# Tuning a minibinder against a Boletales profilin

The target is profilin, an actin-binding protein, from a fungus of the order Boletales.

Target sequence: MSWQVYVDSNLVGTGKVARAAILGQKGGVWAASAGFTLTPEEQKAITAAFGNLGATQASGVRLAGQKFFVTRTDEVDSVIHGRKQNDGCTIVKTKQAILVTEYDAPTQAQESFTVVDGLAKYLRSVGY

Starting design, a helical minibinder of 63 residues: SEEERELREAVREAEEAARELGREEEAEKFLKLIERFRRKGISVSWLISLVKHHIELMKERNQ

This is the structural model for those sequences.
């Protein structure tokens, strides 16, 4: 199964992503790192967030019970950037999937985003 | 370096797999993406992993 390998090798295994999940946009968790459990309510909210990025920026996002302040959104590339103190999250929508990732200090937002964005671009290139 | 040599081997394997599967156009697009990632400074080890995943994807789509 190639989805778990993306989480393990191209996200968490880089050392730039502390935990990650890949969601299907029609529902379902295709892969997740150990212990990173998104509730059904969180999954639904994440999927809906891309339908109104302005409201999402105002309300923030909740991942695995933790609230992140949304600092920036990118409508063209479908990205939500969040912060919780010195930790953060990067959530990226592709055609069929949503990459839900978190990073912990001292990892910087940009170095984590580089990895997540790279995987998202690849998945789009192959139809996902 | 050793990683760069490994990346070149993975790329050759992807090209060979694509020829055997009749997916040369797909492989050409993929390798152009790999070059864009290299220019942006994405690590060689990350690229090796992605090439190996792509080889498996091409094989899965041919079944």
């Amino acid at each position: 199964m190639s989805w778990q390998v993306y989480v393990d090798s191209n996200l968490v295994g880089t050392g730039k992503v502390a935990r990650a999940a890949i969601l299907g946009q029609k529902g379902g968790v295709w892969a997740a790192s150990a212990g990173f459990t998104l509730t059904p309510e969180e999954q639904k909210a994440i999927t809906a967030a891309f339908g109104n990025l302005g409201a999402t920026q105002a309300s923030g996002v909740r991942l695995a019970g933790q609230k992140f302040f949304v600092t920036r959104t990118d409508e063209v590339d479908s990205v939500i950037h969040g912060r919780k103190q010195n930790d953060g999250c990067t959530i990226v929508k592709t055609k069929q999937a949503i990459l839900v990732t978190e990073y912990d200090a001292p990892t910087q937002a940009q170095e984590s985003f580089t990895v997540v964005d790279g995987l998202a671009k690849y998945l789009r290139s192959v139809g996902y | 370096s050793e990683e760069e040599r490994e990346l070149r081997e993975a790329v050759r394997e992807a090209e060979e797999a694509a020829r055997e599967l009749g997916r040369e156009e797909e492989a050409e697009k993929f390798l152009k993406l790999i070059e864009r990632f290299r220019r942006k400074g994405i690590s060689v080890s990350w690229l090796i992993s992605l090439v190996k995943h792509h080889i498996e994807l091409m094989k899965e789509r041919n079944q």

Everything said here about structure and binding is predicted by computation, not measured.

The binder lays its second and third helices against a mostly helical patch of the target. Binder F30, L33, L50 and H54 surround target Y122, while binder W46 rests against target N10, G118 and L119. Farther along helix 3, binder H53 meets target V5 and Y6, and binder L57 and R61 reach target V126.

## Trial 1

Q: Would the E6A/K29E variant be expected to outcompete the starting design for the target?

A: Yes, plausibly, and it becomes the running best. Neither position, in binder helices 1 and 2 respectively, holds a steady contact with the target before or after. Binder F37 even loses touch with target K121, so the contacts do not explain the gain.

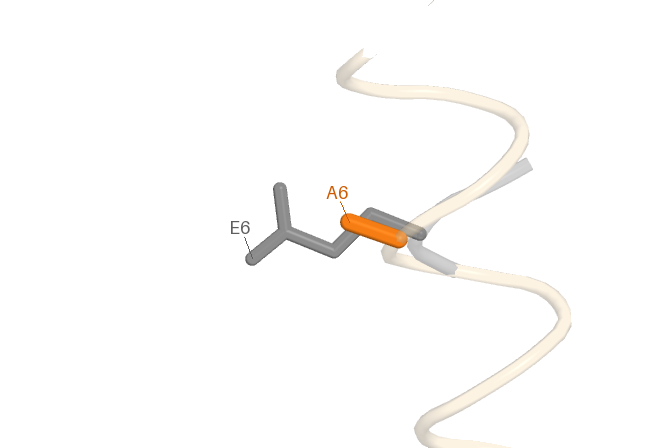
E6A, with no target residue near enough to draw; close-ups show old side chains in gray, new ones in orange and target residues in blue. Dashes in these pictures mark polar contacts in a single prediction; a bond that most other predictions lack is treated as absent in the text.

## Trial 2

Q: Is predicted binding diminished in the I42N/L50F/H53V/R61K variant?

A: Yes, greatly, and it cannot be placed reliably on the target. Previously, binder loop residue I42 touched target T114, L50 leaned on target Y122, and H53 and R61 hydrogen-bonded to target N10 and the V126 backbone. With all four altered together, no single change can be blamed.

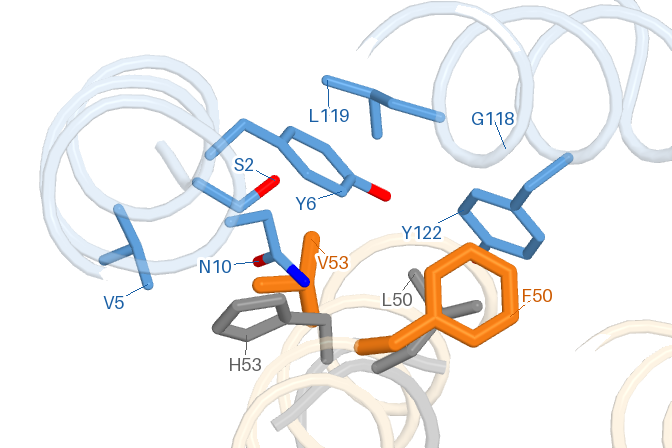
H53V and L50F, with target V5, Y6, N10 and Y122.

## Trial 3

Q: Does E9K/L33A/I34A/W46A impair the modelled binding?

A: Yes, severely, leaving no dependable pose. Binder E9 and I34 had no steady target contacts, but L33 touched target Y122, and W46 both covered target N10, G118 and L119 and hydrogen-bonded with N10. Cutting these two back to alanine probably removes much of the buried surface.

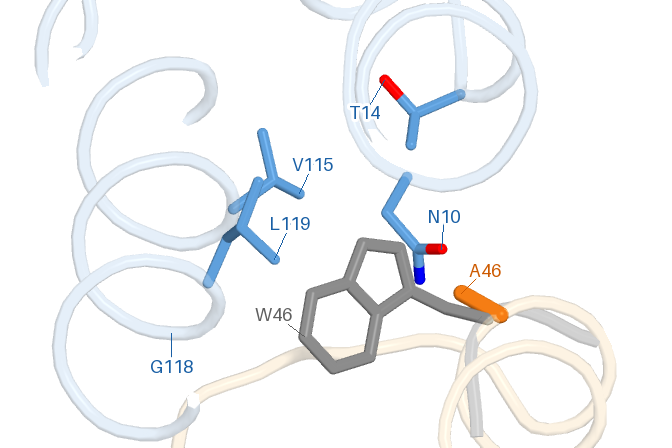
W46A overlaid on the earlier pose, near target N10, G118 and L119.

## Trial 4

Q: Would the V44D variant be predicted to outcompete the running best?

A: Yes, plausibly, so V44D is carried forward. Neither side chain steadily touches the target, though binder F37 regains its contact with target K121. Aspartate often stabilizes the start of a helix, and position 44 begins helix 3, so the benefit may be indirect.

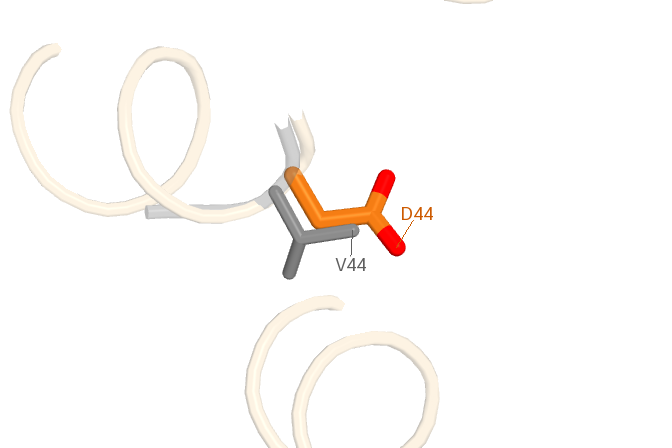
V44D, with no target residue near enough to draw.

## Trial 5

Q: Is computed binding diminished in the L50W variant?

A: Yes, drastically, and the complex has no trustworthy arrangement. Binder L50 lies in the middle of helix 3, against target Y122. This lone change suggests that the space accommodates leucine but not a much bulkier double ring.

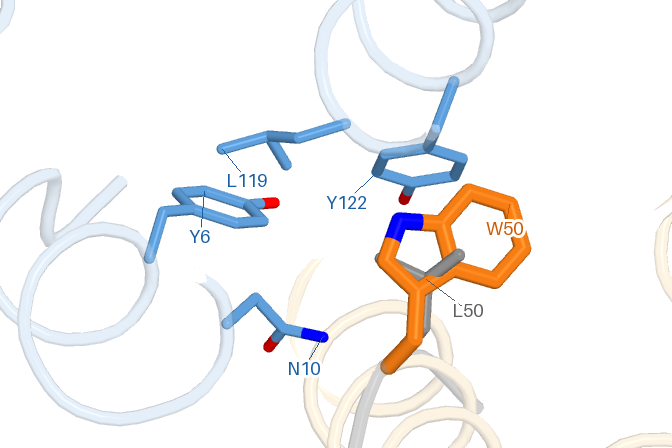
L50W overlaid on the earlier pose, among target Y6, N10, L119 and Y122.

## Trial 6

Q: Does F37N/I42A/H54P/R61M impair predicted binding?

A: Yes, heavily, and its position on the target becomes uncertain. The changes remove the side chains that met target G118 and K121 (binder F37), T114 (I42), Y122 (H54) and V126 (R61). Proline may also kink helix 3, though its share of the loss cannot be separated.

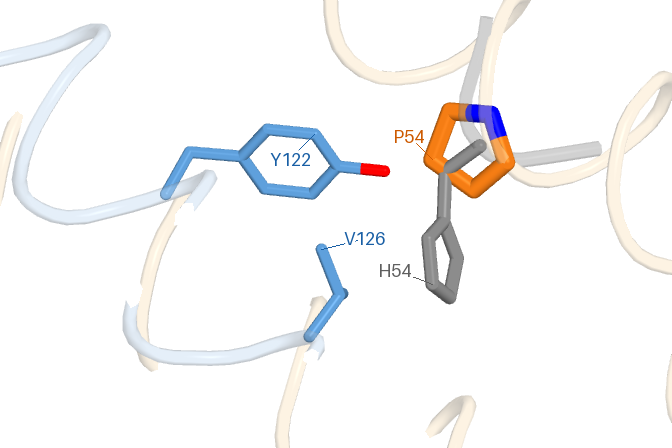
H54P overlaid on the earlier pose, beside target Y122 and V126.

## Trial 7

Q: Would the L33T variant be expected to outcompete the running best?

A: No, it would plausibly lose by a wide margin. Leucine reaches from binder helix 2 to target Y122, whereas the shorter, more polar threonine makes no steady contact. Binder F37 and K40 also lose their approach to target K121, and the hydrogen bond to target N10 passes from binder H53 to S49. L33 seems to help seat the whole helix.

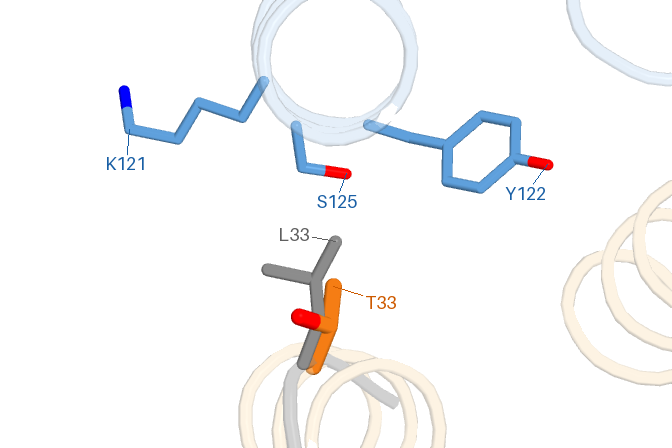
L33T, near target K121, Y122 and S125.

## Trial 8

Q: Is modelled binding diminished in the R36E/I42L/V51I/H53Q variant?

A: No, it is enhanced, and all four changes join the running best. Binder L42 adds target V115 to the existing T114 contact. Binder Q53 keeps target V5 and Y6, adds M1, and trades histidine's hydrogen bond with N10 for one with the S2 backbone. Binder S49 bonds to N10, and F37 now reaches target Y122.

Positions 36 and 51 make no steady target contact. Broader coverage through 42 and 53 is a reasonable explanation, but no change is isolated.

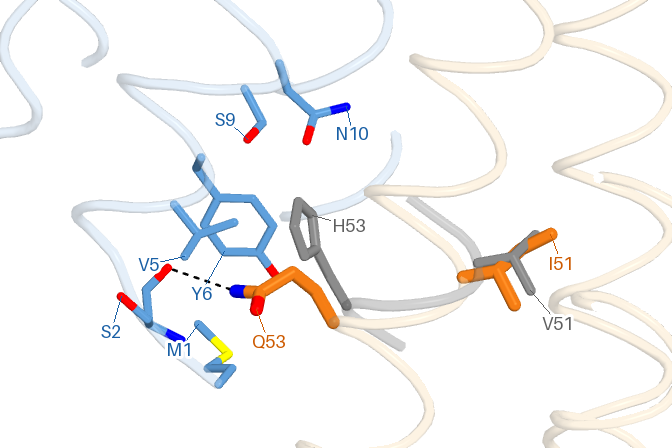
H53Q and V51I, with target M1, S2, V5, Y6 and N10.

## Trial 9

Q: Does L42I/W46Q impair the computed binding?

A: Yes, substantially. Binder I42 only grazes target T114 and G118, and Q46 touches target T14 in place of tryptophan's network around N10, G118 and L119. Binder S49 loses its bond to target N10, and Q53 lets go of target M1 and S2. Since earlier running bests carried I42, the missing tryptophan is the likelier cause.

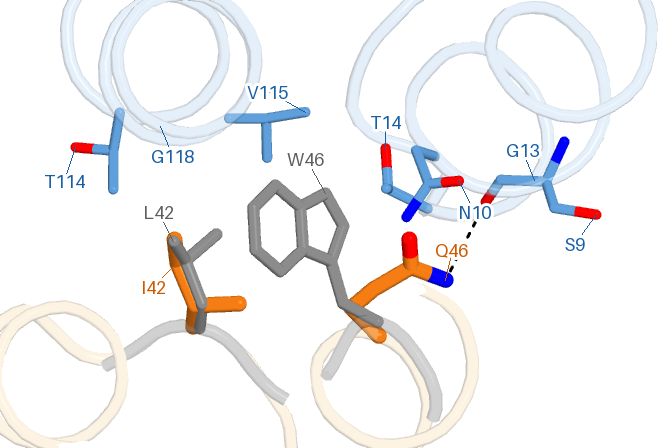
W46Q and L42I, with target N10, T14, T114, V115 and G118.

## Trial 10

Q: Would the K40E variant be predicted to outcompete the running best?

A: Plausibly not; they look evenly matched, and K40 stays. In binder helix 2, glutamate turns a like-charge encounter with target K121 into a salt bridge. Such pairs may be worth little at the edge of an interface, where water screens charges.

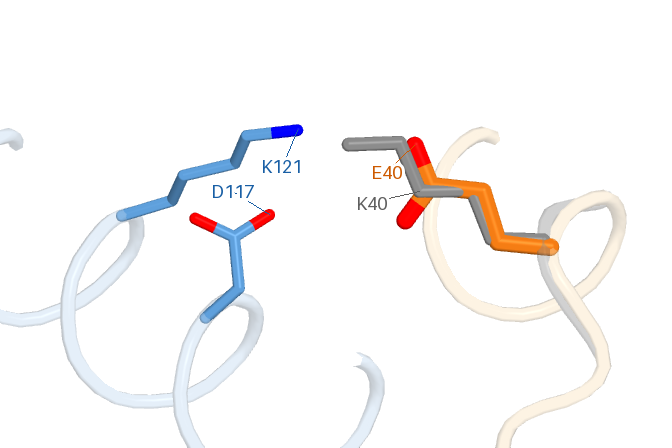
K40E, beside target D117 and K121.

## Trial 11

Q: Is predicted binding diminished in the L42A/Q53E/L57A/R61N variant?

A: Yes, sharply, with no credible pose remaining. The alanines remove leucines that covered target T114 and V115 at one end of the site and M1 and V126 at the other. Binder Q53 and R61 also donated hydrogen bonds to the target backbone, which glutamate normally cannot do and asparagine may be too short for. Any of these could contribute.

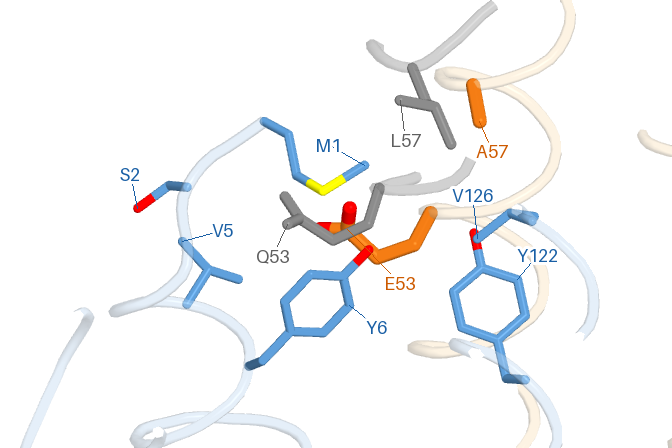
Q53E and L57A, with target M1, S2, V5, Y6 and V126.

## Trial 12

Q: Does L33A/W46A/S49V/H54Y impair binding in the model?

A: Yes, badly, and the variant finds no convincing placement. Binder L33 and H54 flanked target Y122, while W46 and S49 hydrogen-bonded with target N10. L33A and W46A recur from trial 3 and may suffice to explain the loss, so little is learned about the other two.

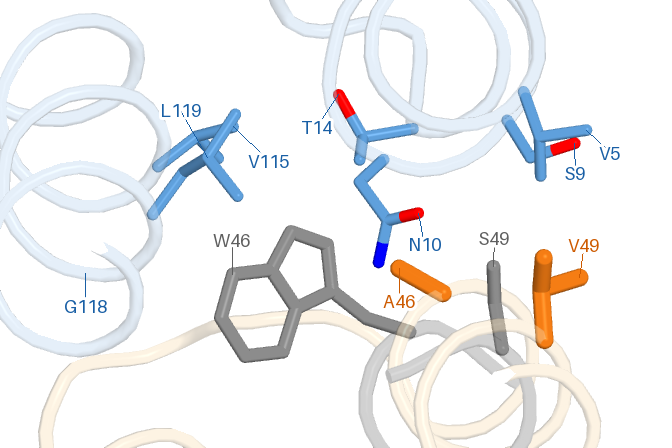
W46A and S49V, around target S9, N10, G118 and L119.

## Trial 13

Q: Would the F37Q/E56L variant be expected to outcompete the running best?

A: Plausibly not; they come out about level, and neither change is kept. Binder F37 lay across target G118, K121 and Y122, while glutamine merely brushes the first two. Binder position 56 skims target M1 either way, and L50 gains a contact with target Y6. The ring at 37 appears dispensable, unless something else compensates.

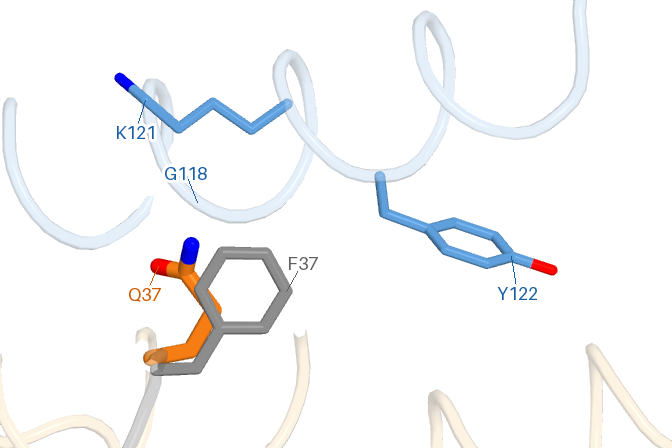
F37Q, next to target G118, K121 and Y122.

## Trial 14

Q: Is computed binding diminished in the L33Y/K40Y/L42I/Q53R variant?

A: Yes, greatly, and no reliable complex emerges. Tyrosines replace binder L33 beside target Y122 and binder K40 near target K121, while the leucine against target T114 and V115 reverts to isoleucine. Arginine must fit where glutamine nestled among target M1, V5 and Y6. Crowding is possible, but the cause is unresolved.

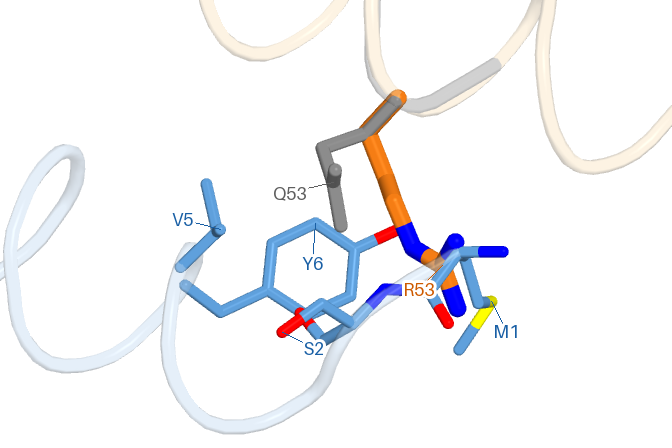
Q53R overlaid on the earlier pose, with target M1, S2, V5 and Y6.

## Trial 15

Q: Does S49A impair predicted binding?

A: No, it is left about intact, and the running best keeps S49. Alanine gives up the hydrogen bond to target N10 and only lightly touches target S9 and N10. The bond seems optional, perhaps because binder W46 also engages N10.

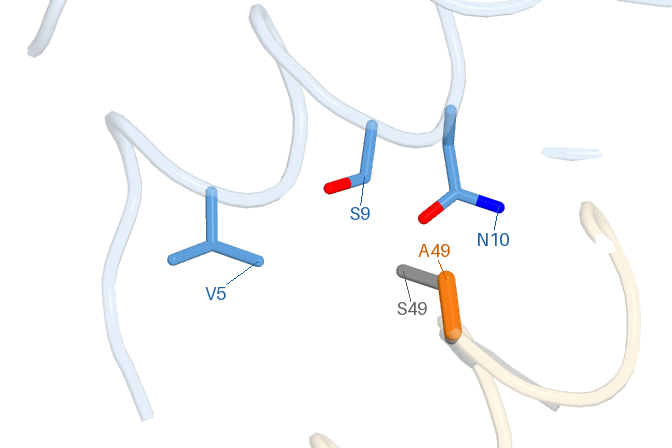
S49A, facing target V5, S9 and N10.

## Trial 16

Q: Would the L33E/F37L/L42R/Q53M variant be predicted to outcompete the running best?

A: No, it would plausibly fall far behind. Binder E33 and L37 make no steady contacts, giving up their hold on target Y122, and K40 leaves target K121. Binder R42 swaps nonpolar packing for a hydrogen bond to the target T114 backbone. Binder M53 still covers target M1, S2, V5 and Y6, without a hydrogen bond, and E60 gains packing against M1. As in trial 7, a loosened helix 2 may be responsible.

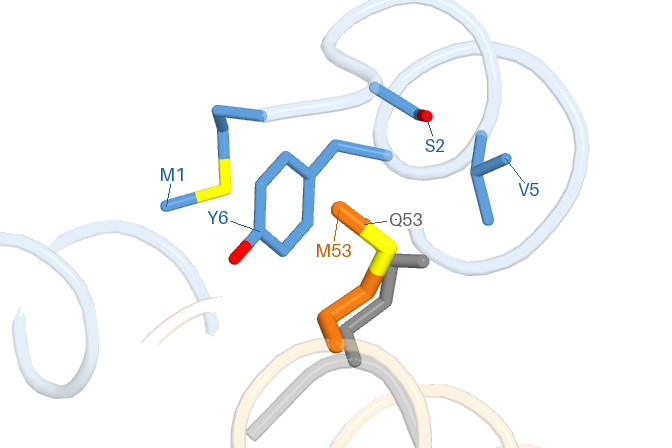
Q53M, among target M1, S2, V5 and Y6.

## Trial 17

Q: Is modelled binding diminished in the K40R variant?

A: No, it is about the same, and the change is not adopted. Arginine forms a salt bridge with target D117 and lies against target K121, still close to its like charge. Lysine, glutamate and arginine all fare alike, suggesting that charge matters little here.

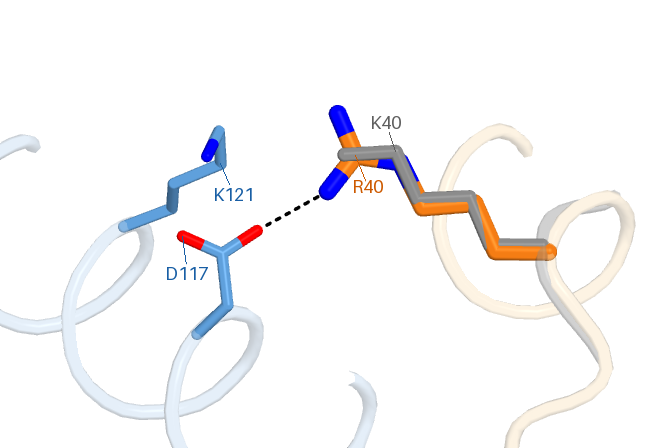
K40R, with target D117 and K121.

## Trial 18

Q: Does L33G/E56F/L57R/E60I impair predicted binding?

A: Yes, it is impaired. Binder G33 loses target Y122, F56 loses a faint touch on target M1, and I60 cannot make glutamate's hydrogen bond to the M1 backbone. Binder R57 retains target M1 and V126 and takes over R61's bond to the V126 backbone. Binder Q53 shifts from target M1 and S2 to N10. The contacts do not explain why this costs less than L33T alone.

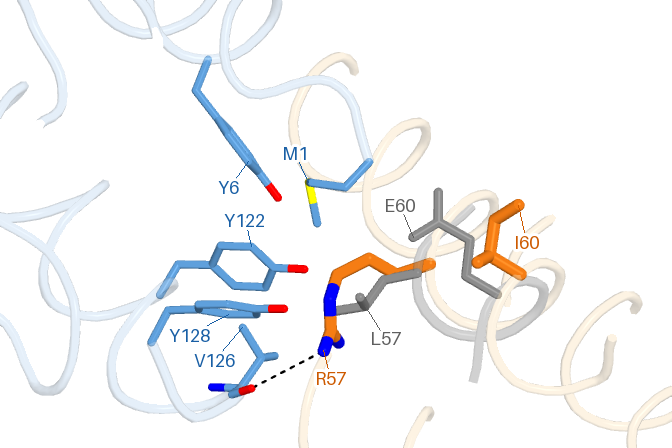
L57R and E60I, with target M1, Y122 and V126.

## The best design

The overall best comes from trial 8 and carries E6A/K29E/R36E/I42L/V44D/V51I/H53Q. It is predicted to bind far better than the starting design, with a confidently modelled interface.

Final sequence: SEEERALREAVREAEEAARELGREEEAEEFLKLIEEFRRKGLSDSWLISLIKQHIELMKERNQ

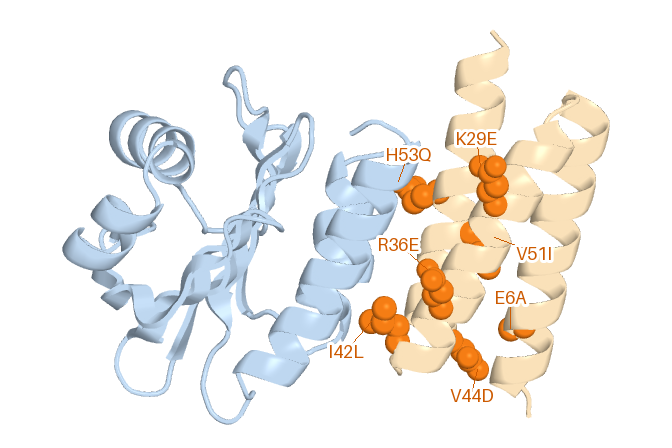
The final complex, with the target in pale blue, the binder in pale orange and side chains that differ from the start as orange spheres.

## What this target wants

The predictions favor nonpolar side chains of the right size around target Y122. Binder L33 and L50 have the clearest support, since threonine at 33 and tryptophan at 50 are each very costly alone. Binder F30 and H54 complete that cluster. Tryptophan at binder 46 appears to anchor the patch at target N10, G118 and L119, although it is only ever replaced alongside other changes.

At the margins, the favored design has L42 against target T114 and V115, Q53 by target M1, S2, V5 and Y6, and L57, E60 and R61 around target M1 and V126. The evidence for these comes from grouped changes. Away from the interface, the predictions favor aspartate at the start of helix 3.

Binder positions 40 and 49, and probably 37, are more forgiving, and new salt bridges from 40 bring no clear predicted gain. The changes to avoid are shrinking L33 or W46 or making them polar, overfilling position 50, and stripping several contact side chains at once.